User: A single histidine sits in a loop beside a helix rich in glutamate, and an antibody is posed against both. What is the target, and what are the starting sequences?

Reply: The target is a YCII-like domain-containing protein from Clostridium acidurici. The binder is an antibody Fv, with heavy chain HC and light chain LC, each numbered sequentially from its first residue.

Target: MQIITIYIRIYADDKKLKGVKAMILYVTILETIDAEKDNEVLEEHIAFLNQKLEEGTLVAKGPFTDHTGGLMIYKANSIDEARKIIETDPAVRDNTRKISLLKEWKSTLEV

Starting design: VH: EVQLQESGPSLVKPSQTLSLTCSVTGDSLTNDFWNWIRKFPGNKLEYMGYINYSGITLYSPSLKSRISITRDTSKNQHYLQLNSVTSEDTATYYCASSAWNSPGYFSYWGQGTTLTVSS VL: DIVMTQSHKFMSTSVGHRVSITCKASQDIGKALAWYQQKPGQSPKLLIYWASRRHTGVPDRFTGSGSGTDFTLTISNVQSEDLADYFCQQALRSPLTFGGGTKLEIK

Predicted structure:
């Protein structure tokens, strides 16, 4: 009866020892500062997000229905890495939106 | 399915204002982007501008001094005005929709309406 | 402005053949590229977005490829109904711009 228990323990420890590291989720809100200028950069901003979705770096995106900005969920190894990625977004780069929230998020969604 | 139809005059004299209507069914003007594109004799396509779900407009820089896009959400119609036209504005005019999350990709087009600028 | 160039204004092929239509952007646009088909007497129809993704209802014999500055629309097993003008369009930056078009003729 101990053989099954030992096998399960060894298998679980083997996965841990192989260093499978789950990427951390970061929720950000980009608040629109200047709607007219944001409109001018919108296509480039969406192209950036589509590229990040294709890479797996971005897991979700969408605008708020009141048009005050949008919410994005990134995978990164640290908050500093997430911030660096987000700051390359054309909307943040060109100051048409600002980061009004950036937080690590423990999700019940399987991502 | 989104359906779009352009309507308006087929002939306009130089220096006058071109005015066209796009009638939309199958989607609300408050949900997506509503674009105008024209095709010149010689087969060249030119993007003109849009009005989005919030009523914010964006115009091609070459047209910005002459163009106006407006809407009436109760009629689900949007409108193109182009001031001070010349023979160079002779073209087939299309309205087209693009999705709120893909504004640069024109998924549905009207049939187009040909407008001639001639004295 | 980003200039989109389709170097071949005309191309001719036969039913069942493969043809490739090329498009070049004057600067790196990543994958922000669309292809449109306009059959005679009809309005344009979106075929491909994001360089390689087919729009709903587009047959799988139409494939888009490329990134950066060089893009290709490939039509496999060409059909007689593929007689049309084909336009590329960059979707990265305003003003959005179109290529000059390639007319595909079917013998």
């Amino acid at each position: 009866m101990q053989i099954i228990t030992i096998y399960i323990r060894i298998y679980a420890d083997d996965k841990k020892l192989k260093g499978v590291k789950a990427m951390i989720l970061y929720v950000t809100i980009l608040e629109t500062i200047d709607a007219e200028k944001d409109n001018e950069v919108l296509e480039e901003h969406i192209a950036f997000l589509n590229q990040k979705l294709e890479e797996g770096t971005l897991v979700a995106k969408g605008p708020f229905t009141d048009h005050t900005g949008g919410l994005m969920i990134y995978k990164a190894n640290s908050i500093d890495e997430a911030r660096k990625i987000i700051e390359t977004d054309p909307a943040v780069r060109d100051n048409t939106r600002k980061i009004s929230l950036l937080k690590e998020w423990k999700s019940t969604l399987e991502v | 399915e989104v359906q779009l139809q352009e309507s308006g005059p087929s002939l306009v004299k130089p220096s006058q204002t071109l005015s066209l209507t796009c009638s939309v069914t199958g989607d609300s003007l408050t949900n997506d982007f509503w674009n105008w594109i024209r095709k010149f004799p010689g087969n060249k396509l030119e993007y003109m501008g849009y009005i989005n779900y919030s009523g914010i407009t964006l115009y091609s820089p070459s047209l910005k001094s002459r163009i106006s896009i407006t809407r009436d959400t109760s009629k689900n119609q949007h409108y193109l005005q182009l001031n001070s036209v010349t023979s160079e504005d002779t073209a087939t005019y299309y309205c087209a929709s693009s999705a709120w999350n893909s504004p640069g990709y024109f998924s549905y087009w009207g049939q187009g309406t040909t407008l001639t600028v001639s004295s | 402005d980003i200039v989109m160039t389709q170097s071949h204004k005309f191309m001719s092929t036969s039913v069942g053949h493969r043809v490739s239509i090329t498009c070049k952007a004057s600067q790196d646009i990543g994958k922000a590229l669309a292809w449109y088909q306009q059959k005679p007497g009809q309005s344009p129809k979106l075929l491909i977005y994001w360089a390689s993704r087919r729009h709903t209802g587009v047959p799988d014999r139409f494939t888009g490829s490329g990134s950066g500055t060089d893009f290709t629309l490939t039509i496999s097993n060409v059909q007689s109904e593929d007689l049309a003008d084909y336009f590329c369009q960059q979707a990265l930056r305003s003003p959005l711009t179109f290529g000059g078009g390639t007319k595909l003729e079917i013998k």

The histidine is H67. The target helices supply most of the rest of the site, including N39, E40, L42, E43, E44, A47, N50 and E54, and a strand adds P63. Everything here is in silico: a model predicts the structures and judges binding from the interface it builds, and nothing has been measured. Each step is compared with the parent, the best design so far.

User: Start at H67. HC S54, in CDR-H2, hydrogen-bonds to it and packs against it. LC L92, in CDR-L3, shares a backbone-to-backbone hydrogen bond with target E44 and packs there too. What does HC S54G + LC L92P do?

Reply: Predicted affinity decreases sharply, so the starting design remains the parent. The model no longer places the complex reliably, so no new contacts can be read. G has no side chain to offer H67, and P has no backbone N–H, so either mutation could plausibly hurt. The step cannot separate them.

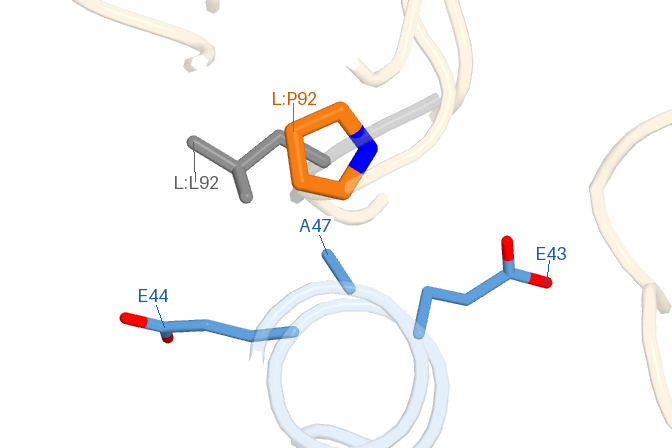
LC L92P near target residues E43, E44 and A47, with the old side chain in gray, the new one in orange and the target in blue. Dashes in these pictures mark polar contacts in a single prediction; the discussion ignores those that don't recur across predictions.

User: Next is HC F33D + HC N101I. F33, in CDR-H1, packs on target L42, while N101, in CDR-H3, only grazes I46 and K61. How does the pair fare?

Reply: It is strongly disfavored by the calculation, and the parent is unchanged. Again the pose is too uncertain to give contacts. One likely problem is D33, which would bring a negative charge to greasy L42 in a neighborhood full of glutamates. The share owed to N101I is unknown.

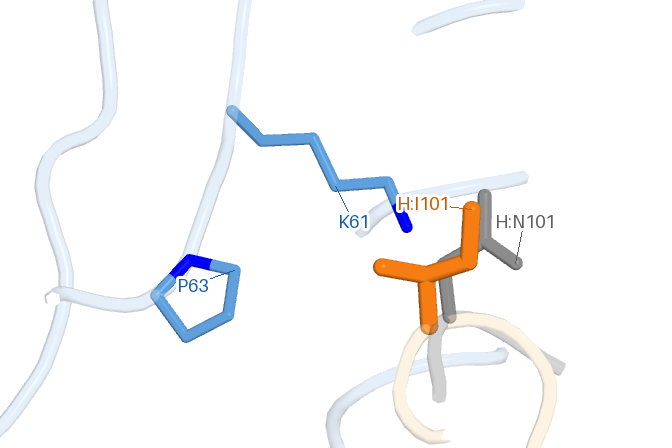
HC N101I near target residues K61 and P63.

User: What about two CDR-H3 mutations together, HC W100V + HC P103Y? W100 lies against target P63, and P103 against I46.

Reply: Predicted affinity drops by a large margin, and the parent stays. No dependable interface remains to inspect. V is much smaller than W and has no aromatic ring, so it may cover P63 less well. Y103 changes size and polarity at the same time, which leaves the blame unassigned.

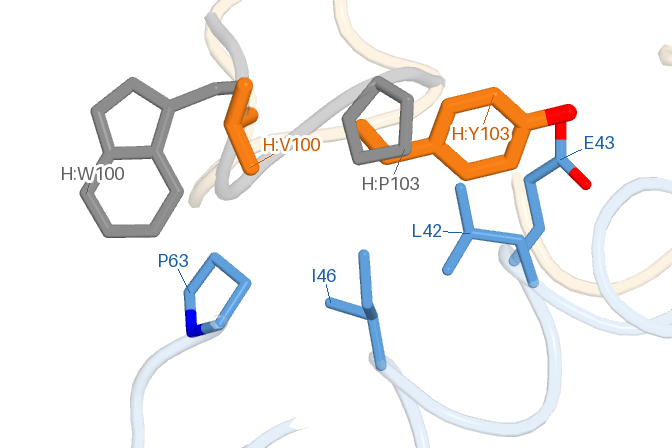
HC P103Y and HC W100V laid onto the earlier design's pose, near target residues L42, E43, I46 and P63.

User: Now W100 becomes charged: HC W100R + LC L96Y. W100 still packs on P63 in the parent, and L96, in CDR-L3, packs on target E43.

Reply: The calculation disfavors this heavily, so the parent carries on. The new side chains have no trustworthy placement. R gives up the broad aromatic surface that W offers P63, which may matter, but L96Y changed alongside it and could also contribute.

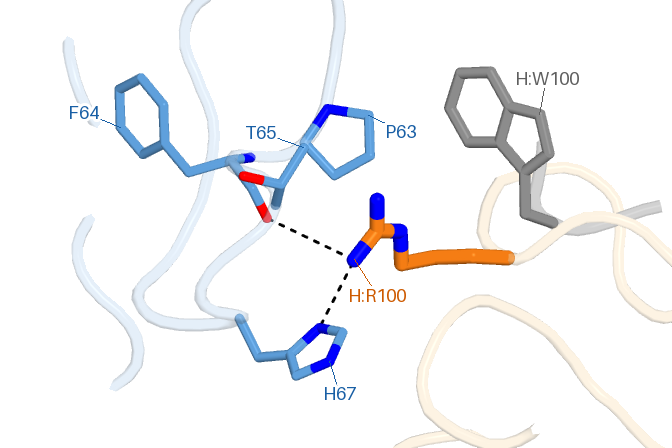
HC W100R near target residues P63, F64, T65 and H67.

User: Take HC L58N + LC K31N. L58, in CDR-H2, packs on target N39 and E40. K31, in CDR-L1, forms a salt bridge with E54.

Reply: Once more there is a large fall in predicted affinity, and the parent is kept. The model finds no pose firm enough to show what N58 or N31 touches. N31 cannot supply the positive charge that K31 gives E54, and N58 is less greasy than L. Those are possible costs, but the joint result does not rank them.

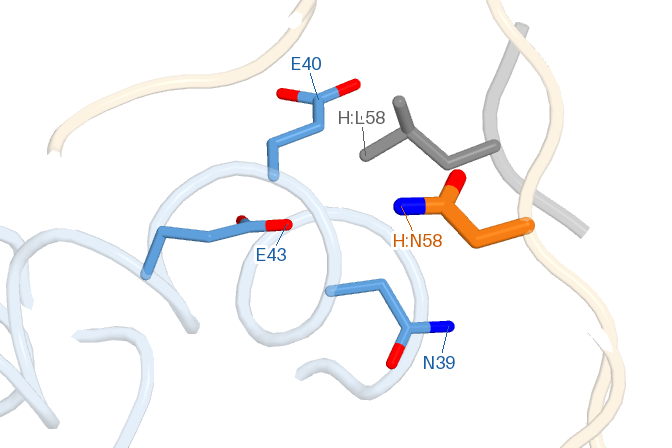
HC L58N near target residues N39, E40 and E43.

User: LC W50N comes alone. W50, in CDR-L2, packs on target A47, N50 and Q51 and hydrogen-bonds to E54. What happens?

Reply: Predicted affinity decreases greatly, and the parent does not change. This time a single mutation is responsible, although the uncertain pose hides the details. The likely reason is size: N is far smaller than W and cannot cover as much of the helix.

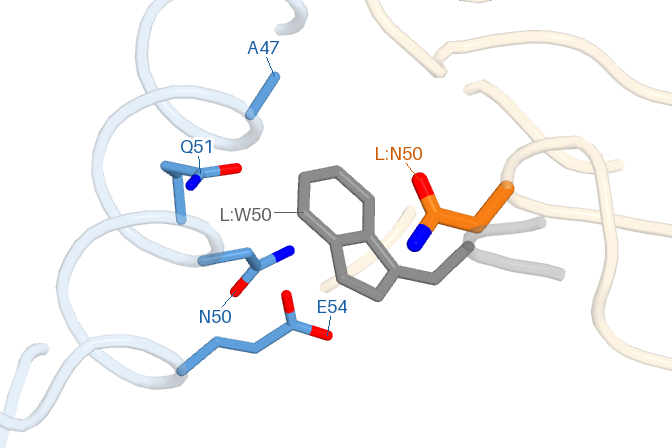
LC W50N near target residues A47, N50, Q51 and E54.

User: Back in CDR-H2, consider HC Y53S + HC T57S. Y53 packs on H67, and T57 has only a slight contact with N39.

Reply: Predicted affinity is essentially level, so the parent is retained. Neither S53 nor S57 keeps a lasting target contact. The parent's Y53 contact may therefore be worth little to the prediction, though the paired mutations could also offset each other.

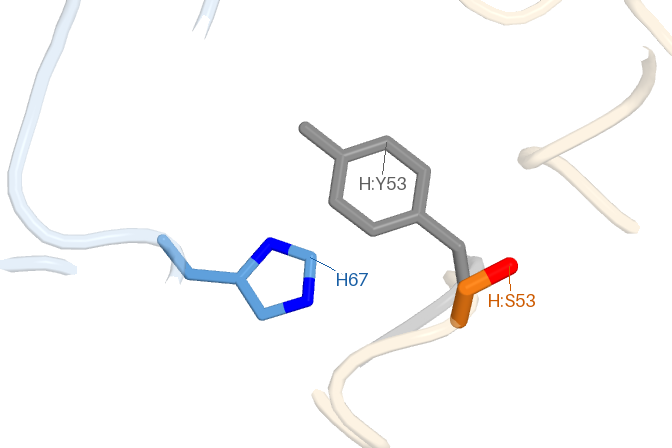
HC Y53S near target residue H67.

User: HC S54F + LC K31R puts an aromatic residue by H67 and swaps one positive charge for another. In the parent, S54 bonds to and packs on H67, and K31 pairs with E54. The result?

Reply: The calculation neither favors nor disfavors it to any real degree, and the parent holds. F54 still packs on H67 but loses the hydrogen bond, while R31 keeps the salt bridge with E54. HC L58 also loses its packing on N39. Preserved charge at position 31 may help explain the steadiness.

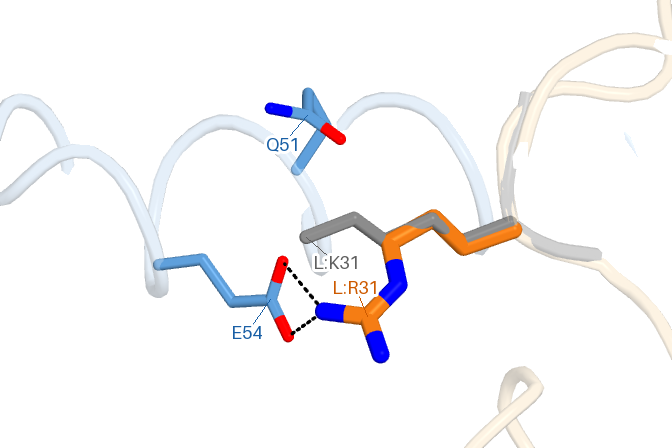
LC K31R near target residues Q51 and E54.

User: And HC F33L + HC N52R? F33 packs on L42. N52, in CDR-H2, has no lasting target contact in the parent.

Reply: The prediction hardly moves, so the parent stays in place. L33 now only brushes L42, and R52 lightly meets N39 and L42. Y53 loses its packing on H67, and S54 its hydrogen bond there. Since L is still greasy, it may be an acceptable neighbor for L42, but the pairing leaves that unproven.

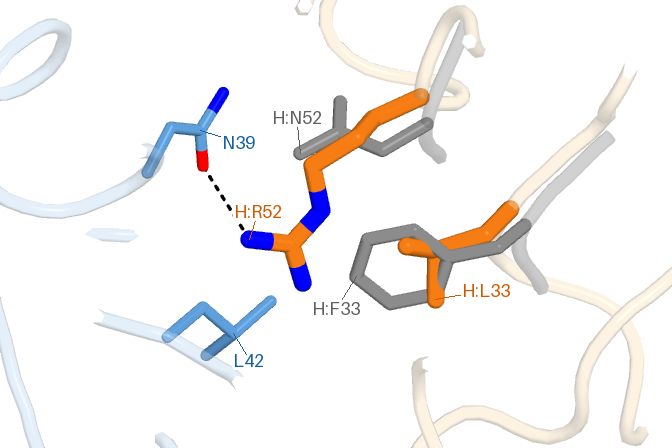
HC N52R and HC F33L near target residues N39 and L42.

User: Next, HC Y50V + HC Y53R. Y50, in CDR-H2, lightly touches N39, L42 and E43, while Y53 packs on H67.

Reply: Predicted affinity is about the same, and the parent is not replaced. V50 holds no steady contact, R53 merely grazes H67, and S54 loses its hydrogen bond to H67. V is smaller than Y, which may explain its lost reach. These lost contacts do not translate into a clear predicted penalty.

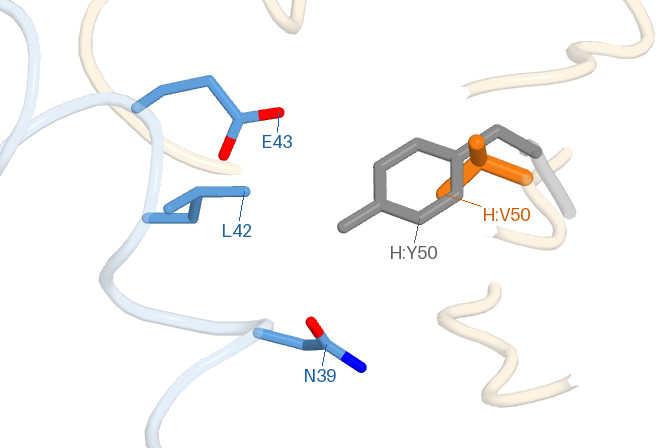
HC Y50V near target residues N39, L42 and E43.

User: Two CDR-L3 mutations follow: LC R93E + LC L96F. R93 forms a salt bridge with target E44, and L96 packs on E43.

Reply: This is disfavored by a wide margin, and the parent remains. The new contacts cannot be read with confidence. E93 would set negative charge against negative E44, a plausible source of repulsion, although L96F could also play a part.

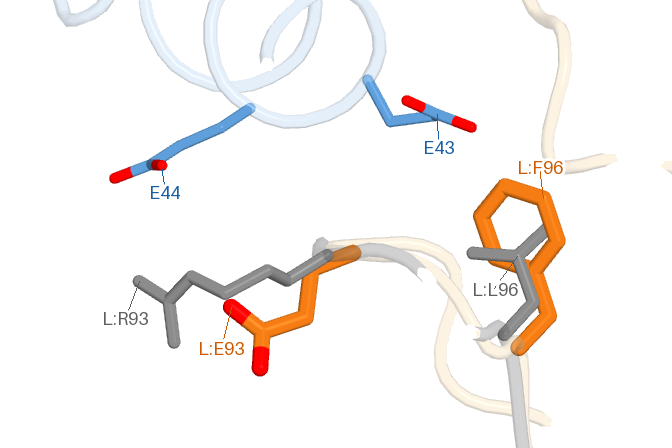
LC R93E and LC L96F near target residues E43 and E44.

User: HC Y50S + LC K31N tests two earlier positions in a new pairing. Y50 makes light contact with N39, L42 and E43, and K31 has its salt bridge with E54.

Reply: There is no meaningful change in predicted affinity, and the parent is kept. S50 makes no steady contact, but N31 hydrogen-bonds to E54. N52 gains a hydrogen bond to N39, and HC I56 packs on A35 and E36. Against that, HC L58 loses N39 and LC W50 loses its bond to E54. These gains may balance the losses; a positive charge at 31 does not look essential here.

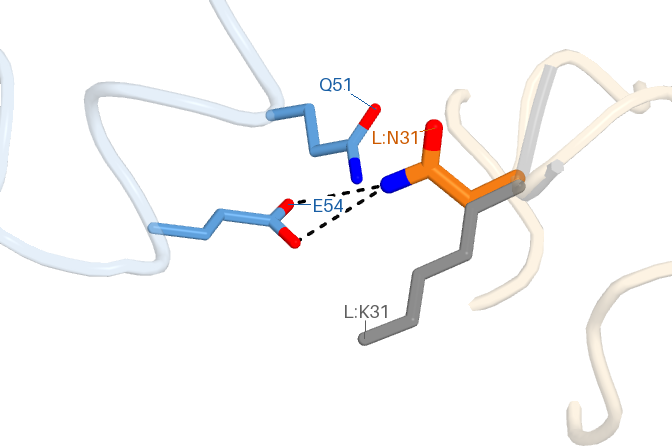
LC K31N near target residues Q51 and E54.

User: Now a single mutation, HC N52D. N52 has no lasting contact with the target in the parent. What changes?

Reply: Predicted affinity increases, and this design becomes the new parent. D52 hydrogen-bonds to both N39 and H67 and packs on H67, while Y53 shifts its packing from H67 to T65. The extra polar contacts probably account for the gain, with D's acidic side chain finding partners that N52 lacked.

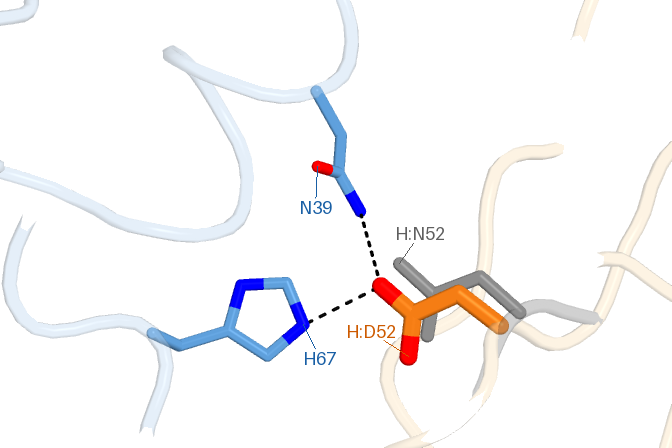
HC N52D near target residues N39 and H67.

User: With D52 in place, HC P103I is tried alone. P103 packs on L42, E43 and I46 in this parent.

Reply: The mutation is disfavored, with predicted affinity falling plainly, so the D52 design remains the parent. Yet I103 packs on the same three residues. The listed contacts do not explain the loss.

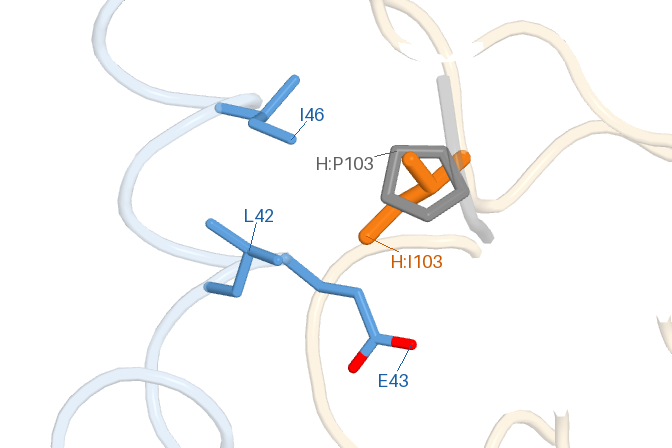
HC P103I near target residues L42, E43 and I46.

User: What about HC Y50R + LC S94R? In the current parent, Y50 hydrogen-bonds to N39 and packs on it, while S94, in CDR-L3, barely meets E40.

Reply: The calculation favors the pair, and it becomes the new parent. R50 keeps a hydrogen bond to N39 and adds a salt bridge with E43; R94 packs on E40. Y53 returns from T65 to H67, while D52 loses its hydrogen bond to H67. Positive charge facing the glutamates is a likely benefit, but the two mutations' shares are not separated.

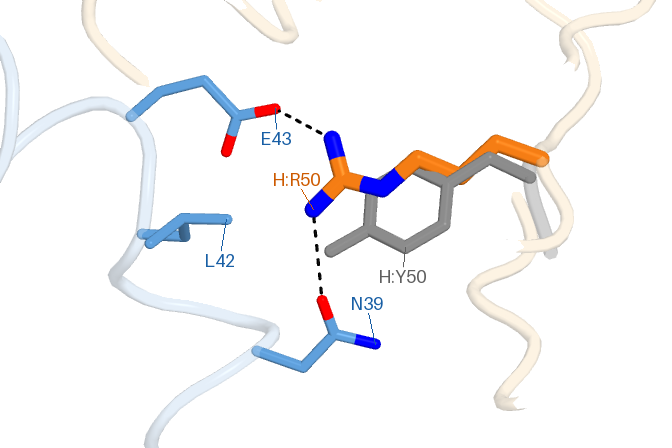
HC Y50R near target residues N39, L42 and E43.

User: HC D52N + HC L58S restores the original residue at position 52. D52 now only skims H67, and L58 packs on N39 and E40. Does that cost anything?

Reply: No: predicted affinity increases again, and this pair is carried forward as the parent. N52 hydrogen-bonds to N39, S58 hydrogen-bonds to E40, and I56 packs on A35, E36 and N39. Small polar side chains may suit this polar stretch once R50 is present. Neither mutation can claim the gain alone, and D52's earlier benefit evidently depends on its surroundings.

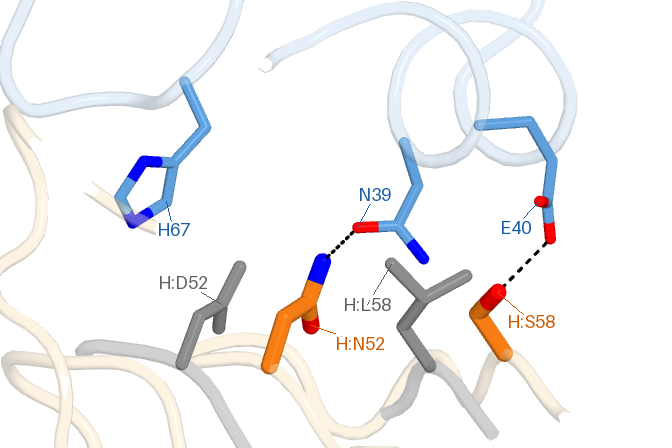
HC L58S and HC D52N near target residues N39, E40 and H67.

User: One more pair, HC W100M + LC W50N. W100 packs on P63. W50 packs on A47, N50 and E54 and hydrogen-bonds to E54.

Reply: Predicted affinity decreases, a plain loss, so the parent is unchanged. M100 still packs on P63, but N50 of the light chain reaches only target N50. LC R53 loses its salt bridge with E54. HC T30 gains a backbone hydrogen bond to H67, HC N101 packs on P63 and LC K31 packs on E54, without rescuing the prediction. The smaller N at LC 50 probably contributes, as its contacts shrink.

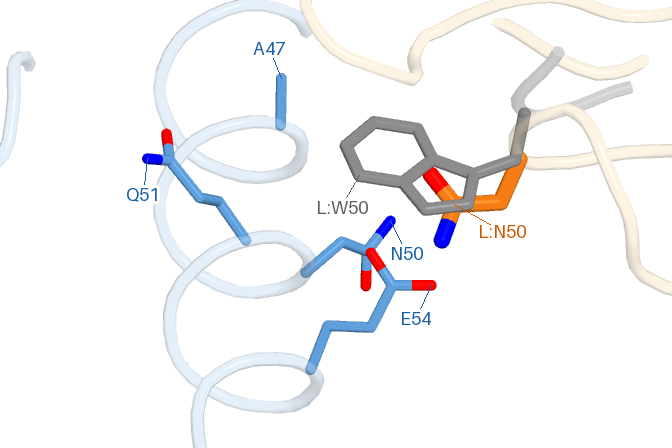
LC W50N near target residues A47, N50, Q51 and E54.

User: Which design ends up best, and how does it differ from the start?

Reply: The best is the parent from the HC D52N + HC L58S step. Compared with the start, it carries HC Y50R, HC L58S and LC S94R, with HC 52 back to N. Its predicted affinity is far higher than the starting design's, and the model is confident in its interface.

Final design: VH: EVQLQESGPSLVKPSQTLSLTCSVTGDSLTNDFWNWIRKFPGNKLEYMGRINYSGITSYSPSLKSRISITRDTSKNQHYLQLNSVTSEDTATYYCASSAWNSPGYFSYWGQGTTLTVSS VL: DIVMTQSHKFMSTSVGHRVSITCKASQDIGKALAWYQQKPGQSPKLLIYWASRRHTGVPDRFTGSGSGTDFTLTISNVQSEDLADYFCQQALRRPLTFGGGTKLEIK

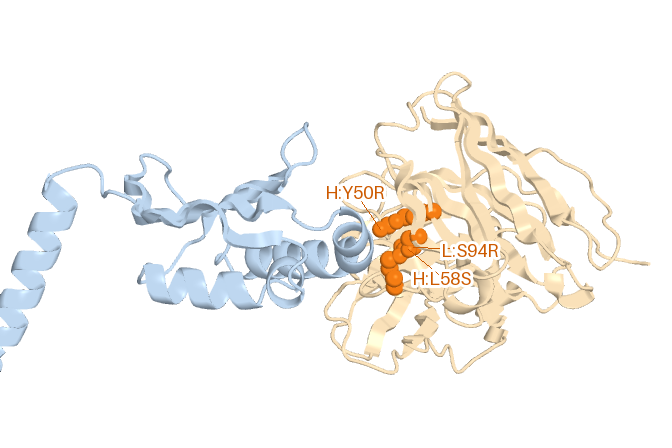
The whole final complex, with the target in pale blue, the binder in pale orange and the side chains that differ from the start as orange spheres.

User: So what does this target want from a binder?

Reply: The predictions favor positive charge where it can meet the glutamates. In the final model, HC R50 pairs with E43, LC R94 with E40 and E43, LC R93 with E44, and LC K31 and R53 with E54. The evidence varies: R50 and R94 arrived together, while K31 tolerates R and, in one pairing, N. Reversing the charge at LC 93 looks risky, though it was tested only beside L96F.

They also favor a large aromatic residue at LC 50, where W covers A47 and N50 and bonds to E54; its replacement by N is costly alone. W at HC 100 suits P63, and every substitute tried there accompanies a loss, but always with a second mutation. P is the safer choice at HC 103, even though I keeps its contacts. At HC 33, a greasy residue facing L42 looks safer than an acidic one, again from paired tests.

Along CDR-H2, small polar residues at HC 52 and 58 can bond to N39 and E40, but context matters: D52 helps in one parent, N52 belongs to a better one, and N58 appears in a poor pair while S58 appears in a good one. HC 53 is more forgiving, since S and R there leave the prediction about level in their pairs. The main things to avoid are shrinking LC W50, placing acid against the glutamates, and assuming that a kept contact means kept affinity.